The target was a DUF6318 domain-containing protein from an unclassified Cellulomonas.

Target sequence, possibly a single domain: MSPTAAPSSTPASATPTAAAVANPTLGPLPDGVAPARPAALDQPPTLDGAKAVAAYFLLLYPYAYQTGDLSAWNALAHPDCNFCASVRTHVSEATSVGRHTVGGAFTITAVKGTEVTPGKFFDIQVTSEGATSQVVITAGAVVKDQPAGRYESDIVVLFEDGTWRVRGVQPKQAE

Starting minibinder sequence: DDDEIFDAVEKVLSSMENVSYRLIRDPKGDLFVEINGKTYRIIAYRAGDNILVSIHSEDDDDDPLAVWYVTKDGEVHEIQ

This is the structural model for those sequences.
Amino acid sequence: MSPTAAPSSTPASATPTAAAVANPTLGPLPDGVAPARPAALDQPPTLDGAKAVAAYFLLLYPYAYQTGDLSAWNALAHPDCNFCASVRTHVSEATSVGRHTVGGAFTITAVKGTEVTPGKFFDIQVTSEGATSQVVITAGAVVKDQPAGRYESDIVVLFEDGTWRVRGVQPKQAE
Amino acid sequence: DDDEIFDAVEKVLSSMENVSYRLIRDPKGDLFVEINGKTYRIIAYRAGDNILVSIHSEDDDDDPLAVWYVTKDGEVHEIQ
Repeated sequence: MSPTAAPSSTPASATPTAAAVANPTLGPLPDGVAPARPAALDQPPTLDGAKAVAAYFLLLYPYAYQTGDLSAWNALAHPDCNFCASVRTHVSEATSVGRHTVGGAFTITAVKGTEVTPGKFFDIQVTSEGATSQVVITAGAVVKDQPAGRYESDIVVLFEDGTWRVRGVQPKQAE
Repeated sequence: DDDEIFDAVEKVLSSMENVSYRLIRDPKGDLFVEINGKTYRIIAYRAGDNILVSIHSEDDDDDPLAVWYVTKDGEVHEIQ
């Protein structure tokens, strides 16, 4: 007479495993929350600074798709960075038709690098995981689902005339 | 290993379509390439399992004109 059988459907409440977060600048960040500007942007160039700039730039990627806010992205994009231009175009096109992304937060799990030319040219390798995401229209209807992924990215970071720039990004899906 | 680095540089240069080139090593071991009559500096080094190769104006190695990596399987990928 009171058979309340819970459906055995597994709710998709993936318990958010507190990623073993030792550094809040590595993500994940909540949707729509801009990553904090690293102090390195205002400091003399070092390898550790270039690593921080590269990590910051990658965290801006999901933020840009989530919000349409390209201001920090464009401030770091080198004019010759084709990856940077592609993201700018795709985000602008999505915004123009009332679309944005929900989810897709990045978690950065490793950052390594080399100071190729002292104080000027840095080659940074970032390992990251991207959460699942959905492209939605303004009313919230889902128009596309995008799977989680794991990536190893090479990022060329330059320091030119007192300014950090991302010169190129080569993502590679891991696994 | 200088031989592996040299081979990676050759792989990058040979991947360029319709380009005549001549690789030059000076007595100090610095690498240059002549492409279509102009000389460029090459920086190449092992980065983990890959070799990074960058090309620069002859007198300016601060800002690369292009950057590639070569995998241990010999694949050439430009960082764009």

All structures and effects on binding described here were computed predictions, not measurements.

In the first trial, the binder swap V67M ranked worse than the starting design. V67, on the binder's fifth strand, had rested against target F121 and V156, whereas the methionine variant could not be placed reliably on the target. The longer, more flexible side chain may have fitted this hydrophobic patch less well than compact valine.

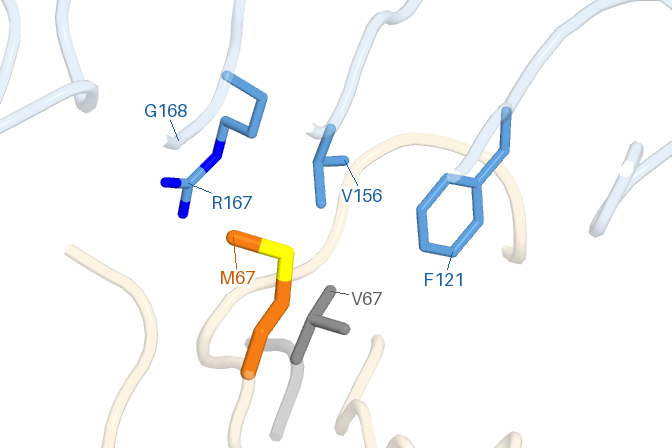
V67M is shown near target F121, V156, R167 and G168, with the old side chain gray, the new one orange and target residues blue. Here and below, any dashes link polar atoms that lie close in one sampled model; the description keeps to bonds found in a majority of the models.

With A47S/N50R/D61T, the modelled interface improved. Binder A47 and N50, on the third and fourth strands, had made no persistent contact. S47 now brushed target T114, D123 and Q125, and the long, positively charged R50 formed a salt bridge with target D154. In a binder loop, T61 turned a glancing contact with target T117 into a backbone hydrogen bond, while neighbouring D62 lost its contact with that residue. The salt bridge was a plausible contributor, though the swaps were not tested separately. This variant became the current lead.

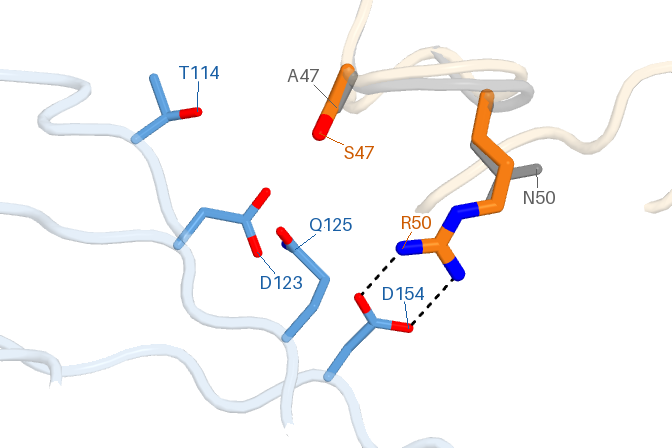
A47S and N50R are shown with target T114, D123, Q125 and D154.

Y45R/R50P/D62V was far less likely to bind, by the model, and had no dependable bound arrangement. In the current lead, binder Y45 lay against target T114 and V116 and hydrogen-bonded to D123, while binder R50 and D62 formed salt bridges with target D154 and K120, respectively. The swaps removed both charge pairs and an aromatic ring, and proline may also have distorted the fourth strand.

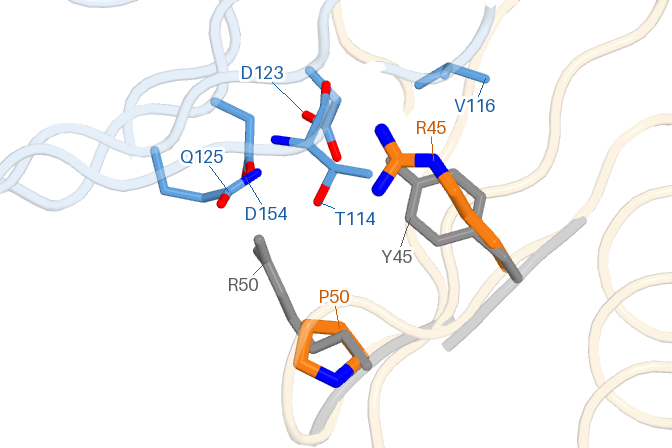
Y45R and R50P are overlaid on the earlier pose beside target T114, V116, D123, Q125 and D154.

The predicted effect of Y69F/E78D was strongly negative. Y69, on the binder's fifth strand, had contacted target D154 and Q170, whereas F69 met D123 and D154. Binder position 78 only grazed target Q170 with either acid. Elsewhere, binder S47 gained a hydrogen bond to target D123, but binder V67 lost target V156 and binder I79 lost D154 and Q170. The tyrosine hydroxyl may have suited these polar surroundings, although the shorter acid could also have contributed.

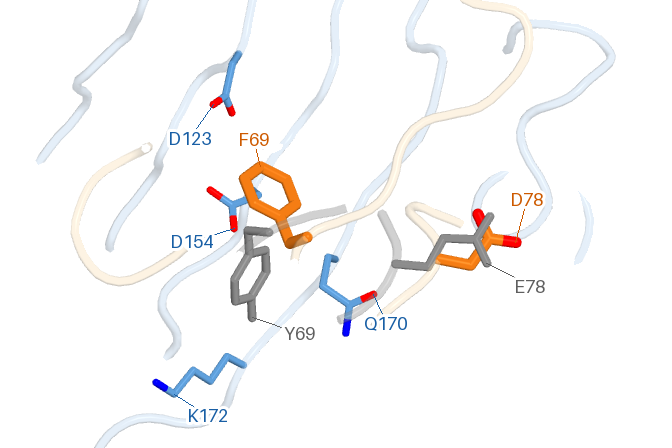
Y69F and E78D are shown with target D123, D154, Q170 and K172.

D62V alone ranked better and became the current lead. This binder loop position gave up its salt bridge with target K120, but valine lay against both K120 and E160. Removing an acid near E160 may have eased repulsion. Binder S47 also gained hydrogen bonds to target T114, D123 and Q125, the last involving backbone. In exchange, binder Y45 lost target V116 and its hydrogen bond to D123, and binder V67 lost V156. The result suggested that Y45R, R50P or both had caused the earlier triple swap's decline.

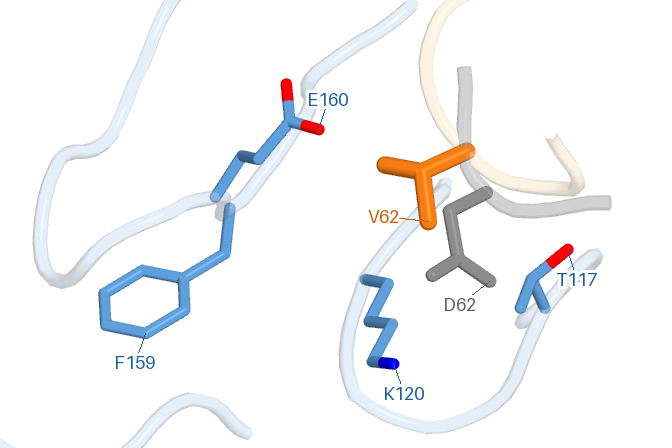
D62V is shown with target T117, K120, F159 and E160.

The modelled interface deteriorated sharply with Y45H/S47A/R50N. Binder H45 reached more of the target than tyrosine had, adding V116 and a hydrogen bond to D123, and binder I43 also gained V116. However, A47 lacked the serine's hydrogen bonds, and N50 lost both the salt bridge to target D154 and contact with Q125. Binder L52 lost target V116 and F121, and binder I79 lost D154. The new contacts apparently could not compensate for these losses.

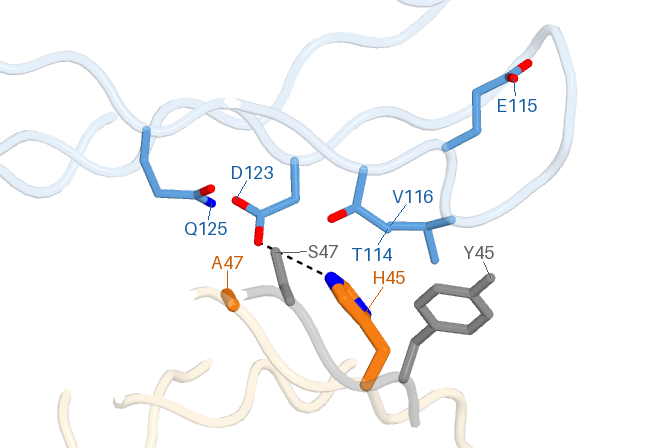
Y45H and S47A are shown with target T114, E115, V116, D123 and Q125.

F6E left the ranking essentially unchanged. Neither side chain at this position in the binder's first helix made lasting contact with the target, which probably explained the indifference to such different chemistry. The swap was not retained.

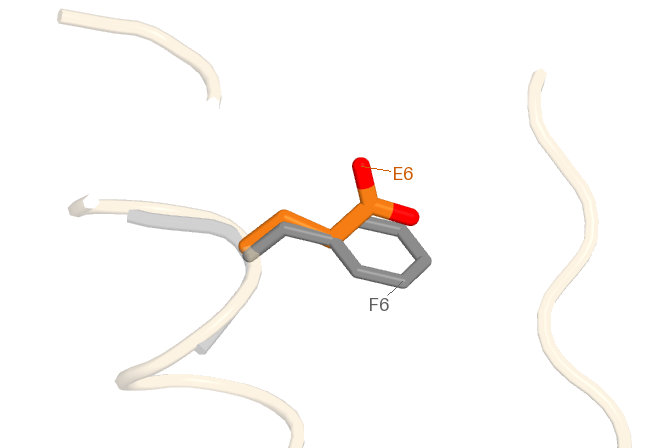
F6E is shown with no target residue close enough to draw.

L52I/L65Q/Q80L ranked far worse, and its position on the target was uncertain. L52, on the binder's fourth strand, had sat against target V116, F121 and D123. Binder L65 had made a backbone hydrogen bond to target R167, and the terminal Q80 had bonded backbone to backbone with target N82 and F83. Such bonds can survive a side-chain swap, so altered packing or local shape was a possible cause, but no single swap could be blamed.

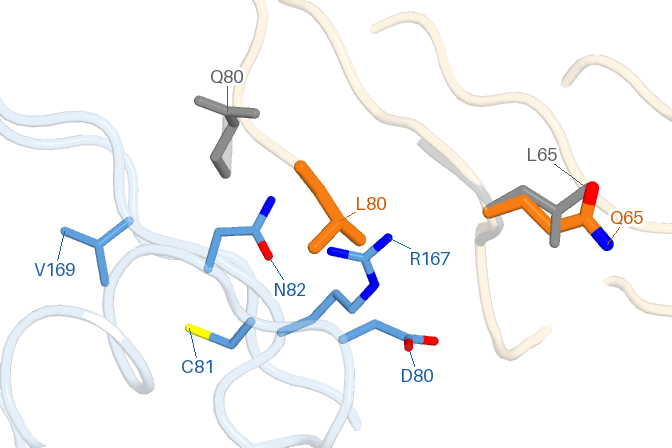
Q80L and L65Q are overlaid on the earlier pose beside target D80, C81, N82, R167 and V169.

For I43V/L52F/A66L, the predicted effect was strongly negative, with no reliable complex. Binder I43 had only skimmed target V116 and T117, and binder A66 had only skimmed R167. L52 was the most engaged of the three, and a rigid phenyl ring may have fitted poorly among target V116, F121 and D123. The larger side chain at binder position 66 could also have interfered.

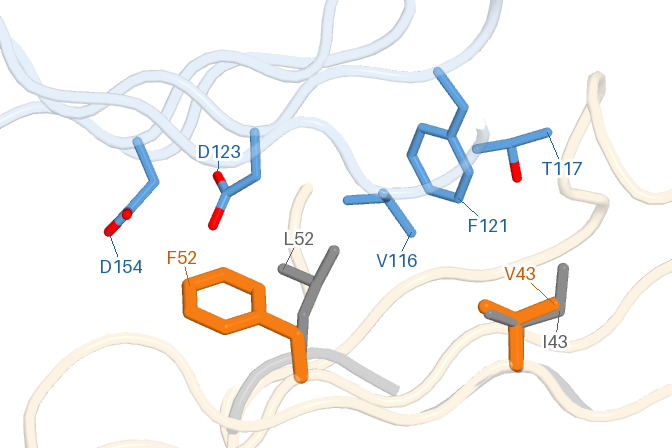
L52F and I43V are shown with target V116, T117, F121, D123 and D154.

D63Y was less likely to bind, by the model. The binder's loop aspartate had hydrogen-bonded to target H78 while sitting near the like charges of D80 and E160. Tyrosine removed that charge, lay against target H78, L158 and R167, and hydrogen-bonded to D80 and R167. Binder Y45 and V67 also regained target V116 and V156, respectively. However, binder S47 lost its hydrogen bonds to target T114, D123 and Q125. The bulky ring may have shifted the binder, trading those bonds for local gains.

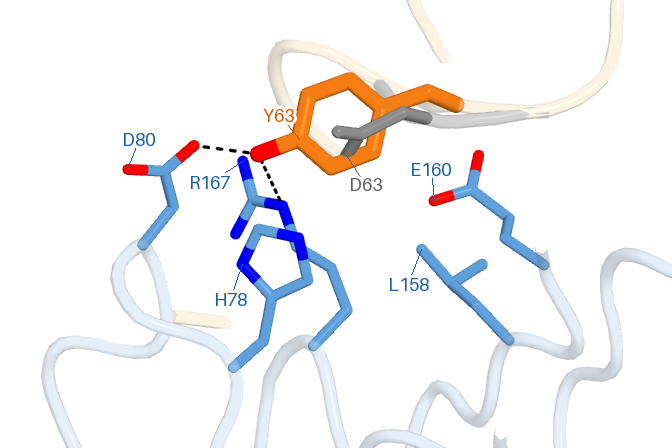
D63Y is shown with target H78, D80, L158, E160 and R167.

With I79T, the modelled interface deteriorated severely, and no binding mode was well supported. I79, near the binder's C terminus, had nestled against target D154, V156, G168, V169 and Q170. Threonine is similarly branched but smaller and more polar, so the result suggested that this site needed hydrophobic bulk.

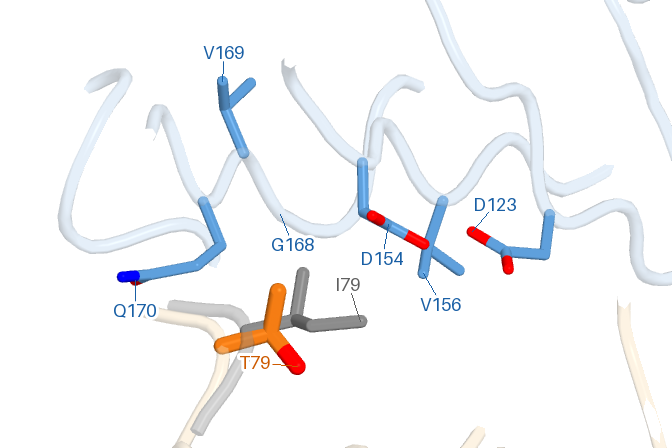
I79T is overlaid on the earlier pose beside target D123, D154, V156, G168, V169 and Q170.

I43N/L52E/V62Q ranked far worse and could not be positioned with confidence. It replaced hydrophobic binder side chains with polar ones at the lightly engaged I43, at L52, and at V62, which had leaned on target K120 and E160. Glutamate at position 52 would have put a negative charge beside target D123 and the nonpolar V116 and F121, a likely but unisolated cause.

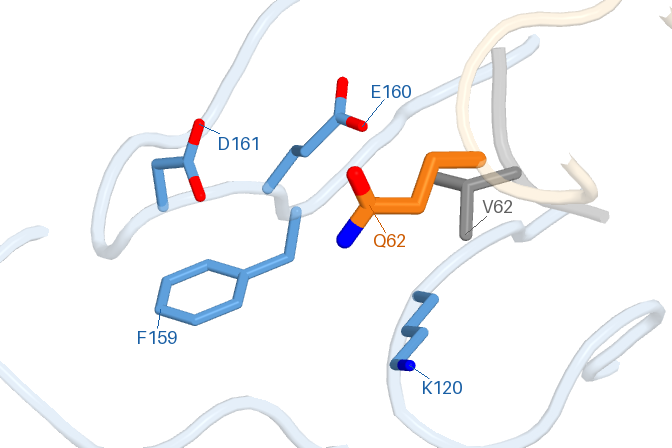
V62Q is overlaid on the earlier pose beside target K120, F159, E160 and D161.

The predicted effect of R46P was positive, and this variant became the current lead. Both arginine and proline, on the binder's third strand, made only marginal contact with target T114, so the contacts did not explain the gain. Proline may have restrained the backbone next to binder S47.

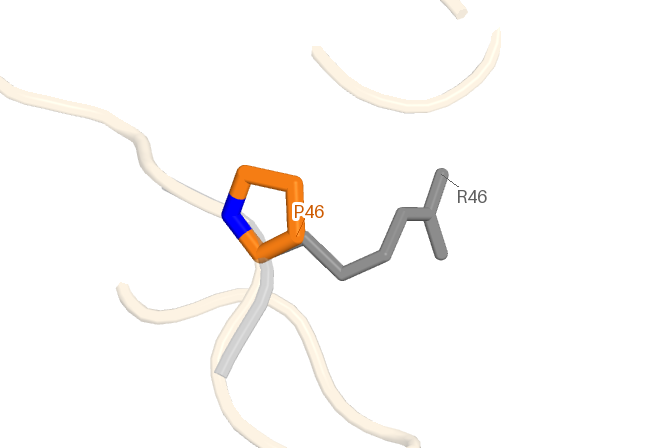
R46P is shown with no target residue close enough to draw.

I79D was far less likely to bind, by the model, and yielded no trustworthy complex. It removed the isoleucine's contacts with the target patch around V156 and V169 and would have brought a carboxylate close to target D154. As with threonine, the loss of hydrophobic bulk was the simplest explanation, here perhaps compounded by repulsion.

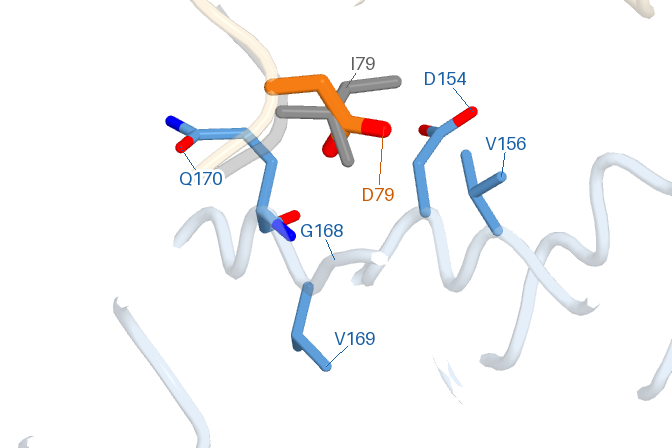
I79D is overlaid on the earlier pose beside target D154, V156, G168, V169 and Q170.

V62L/D63F/P64E had a strongly negative predicted effect, leaving the bound arrangement unresolved. In this binder loop, V62 had contacted target K120 and E160, and D63 had hydrogen-bonded to target H78. Binder P64 had rested on target F121, L158 and R167, with a backbone hydrogen bond to R167. Replacing its rigid, nonpolar ring with glutamate while enlarging both preceding residues may have disrupted the loop's fit.

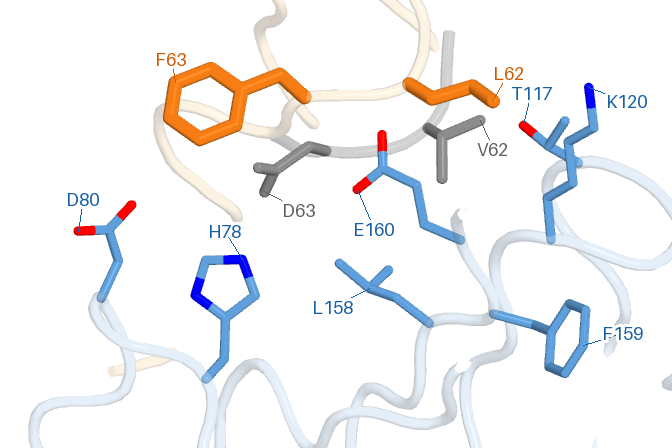
D63F and V62L are overlaid on the earlier pose beside target H78, D80, T117, K120, L158, F159 and E160.

D26K made no appreciable difference to the predicted likelihood of binding. This position on the binder's first strand had no sustained target contact before or after the charge reversal, and the current lead was kept.

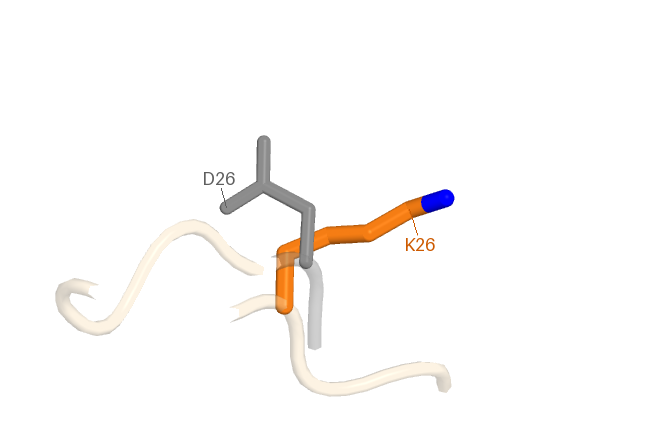
D26K is shown with no target residue close enough to draw.

The modelled interface deteriorated markedly with R50F. The salt bridge to target D154 disappeared, and the ring only brushed Q125, D154 and K172. Binder Y69 and I79 also lost target D154, and binder L52 lost V116. A new salt bridge from binder D63 to target R167 and a hydrogen bond from binder Q80 to target N82 did not compensate. This single swap supported the inference that arginine's charge and reach helped hold the surrounding contacts in place.

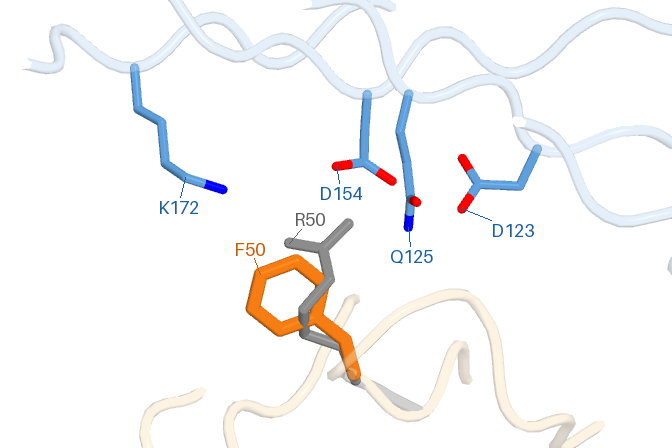
R50F is shown with target D123, Q125, D154 and K172.

E10R/Y45V ranked better and became the current lead. Binder position 10, in the first helix, had no stable target contact with either charge. On the third strand, Y45 had contacted target T114, whereas V45 lay against V116. Valine suits both a strand and a nonpolar partner, making it the more direct explanation, but a contribution from E10R was not excluded.

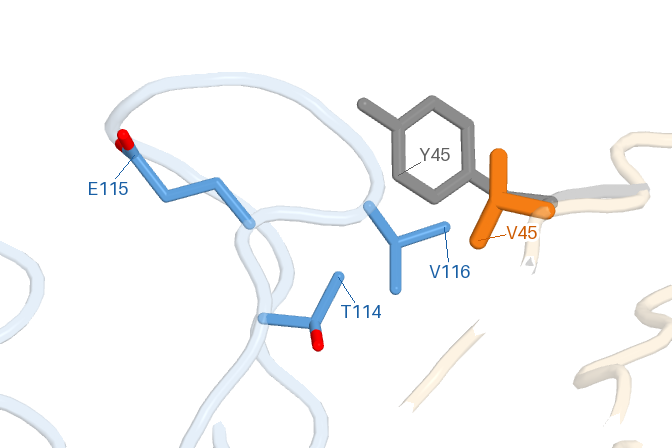
Y45V is shown with target T114, E115 and V116.

This variant was the best overall, carrying E10R/Y45V/R46P/A47S/N50R/D61T/D62V. It ranked far better than the starting design, and its interface was predicted with confidence.

Final minibinder sequence: DDDEIFDAVRKVLSSMENVSYRLIRDPKGDLFVEINGKTYRIIAVPSGDRILVSIHSEDDTVDPLAVWYVTKDGEVHEIQ

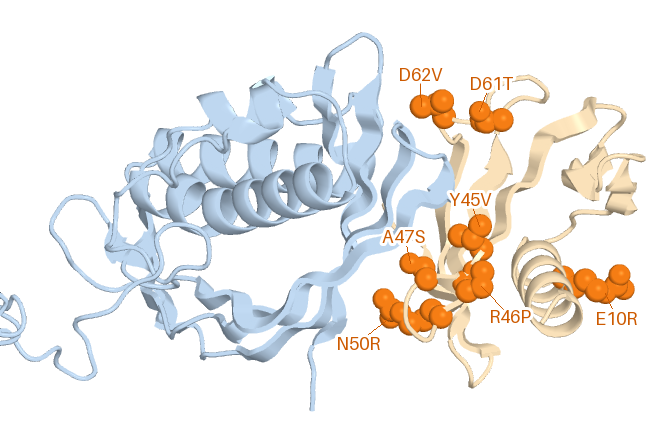
The final complex is shown with the target pale blue, the binder pale orange and side chains that differ from the start as orange spheres.

The predictions favored a binder that covered the target's exposed strands with well-fitted hydrophobic side chains and met nearby polar residues with matching partners. The clearest evidence, from single swaps, supported isoleucine at binder position 79 against the target's V156 and V169 patch, arginine at 50 for target D154, and compact valines at 67 against target F121 and at 62 against K120 and E160. Evidence from combined swaps was consistent with leucine at binder position 52 and valine at 45 near target V116, proline at 64 against F121 and L158, and tyrosine at 69 beside D154 and Q170. It also supported serine at binder position 47 for hydrogen bonding to target T114, D123 and Q125, while the adjacent proline at 46 helped for reasons that remained unclear. Binder S54 and H56, which lay against target F121, went untested, and binder T61, L65 and Q80 supplied backbone hydrogen bonds.

The predictions disfavored small polar or acidic residues at binder position 79, loss of the arginine at 50, methionine at 67, and an aromatic ring at 63, even when that ring added local contacts. Every variant that replaced binder L52 also ranked far worse, although each carried other swaps.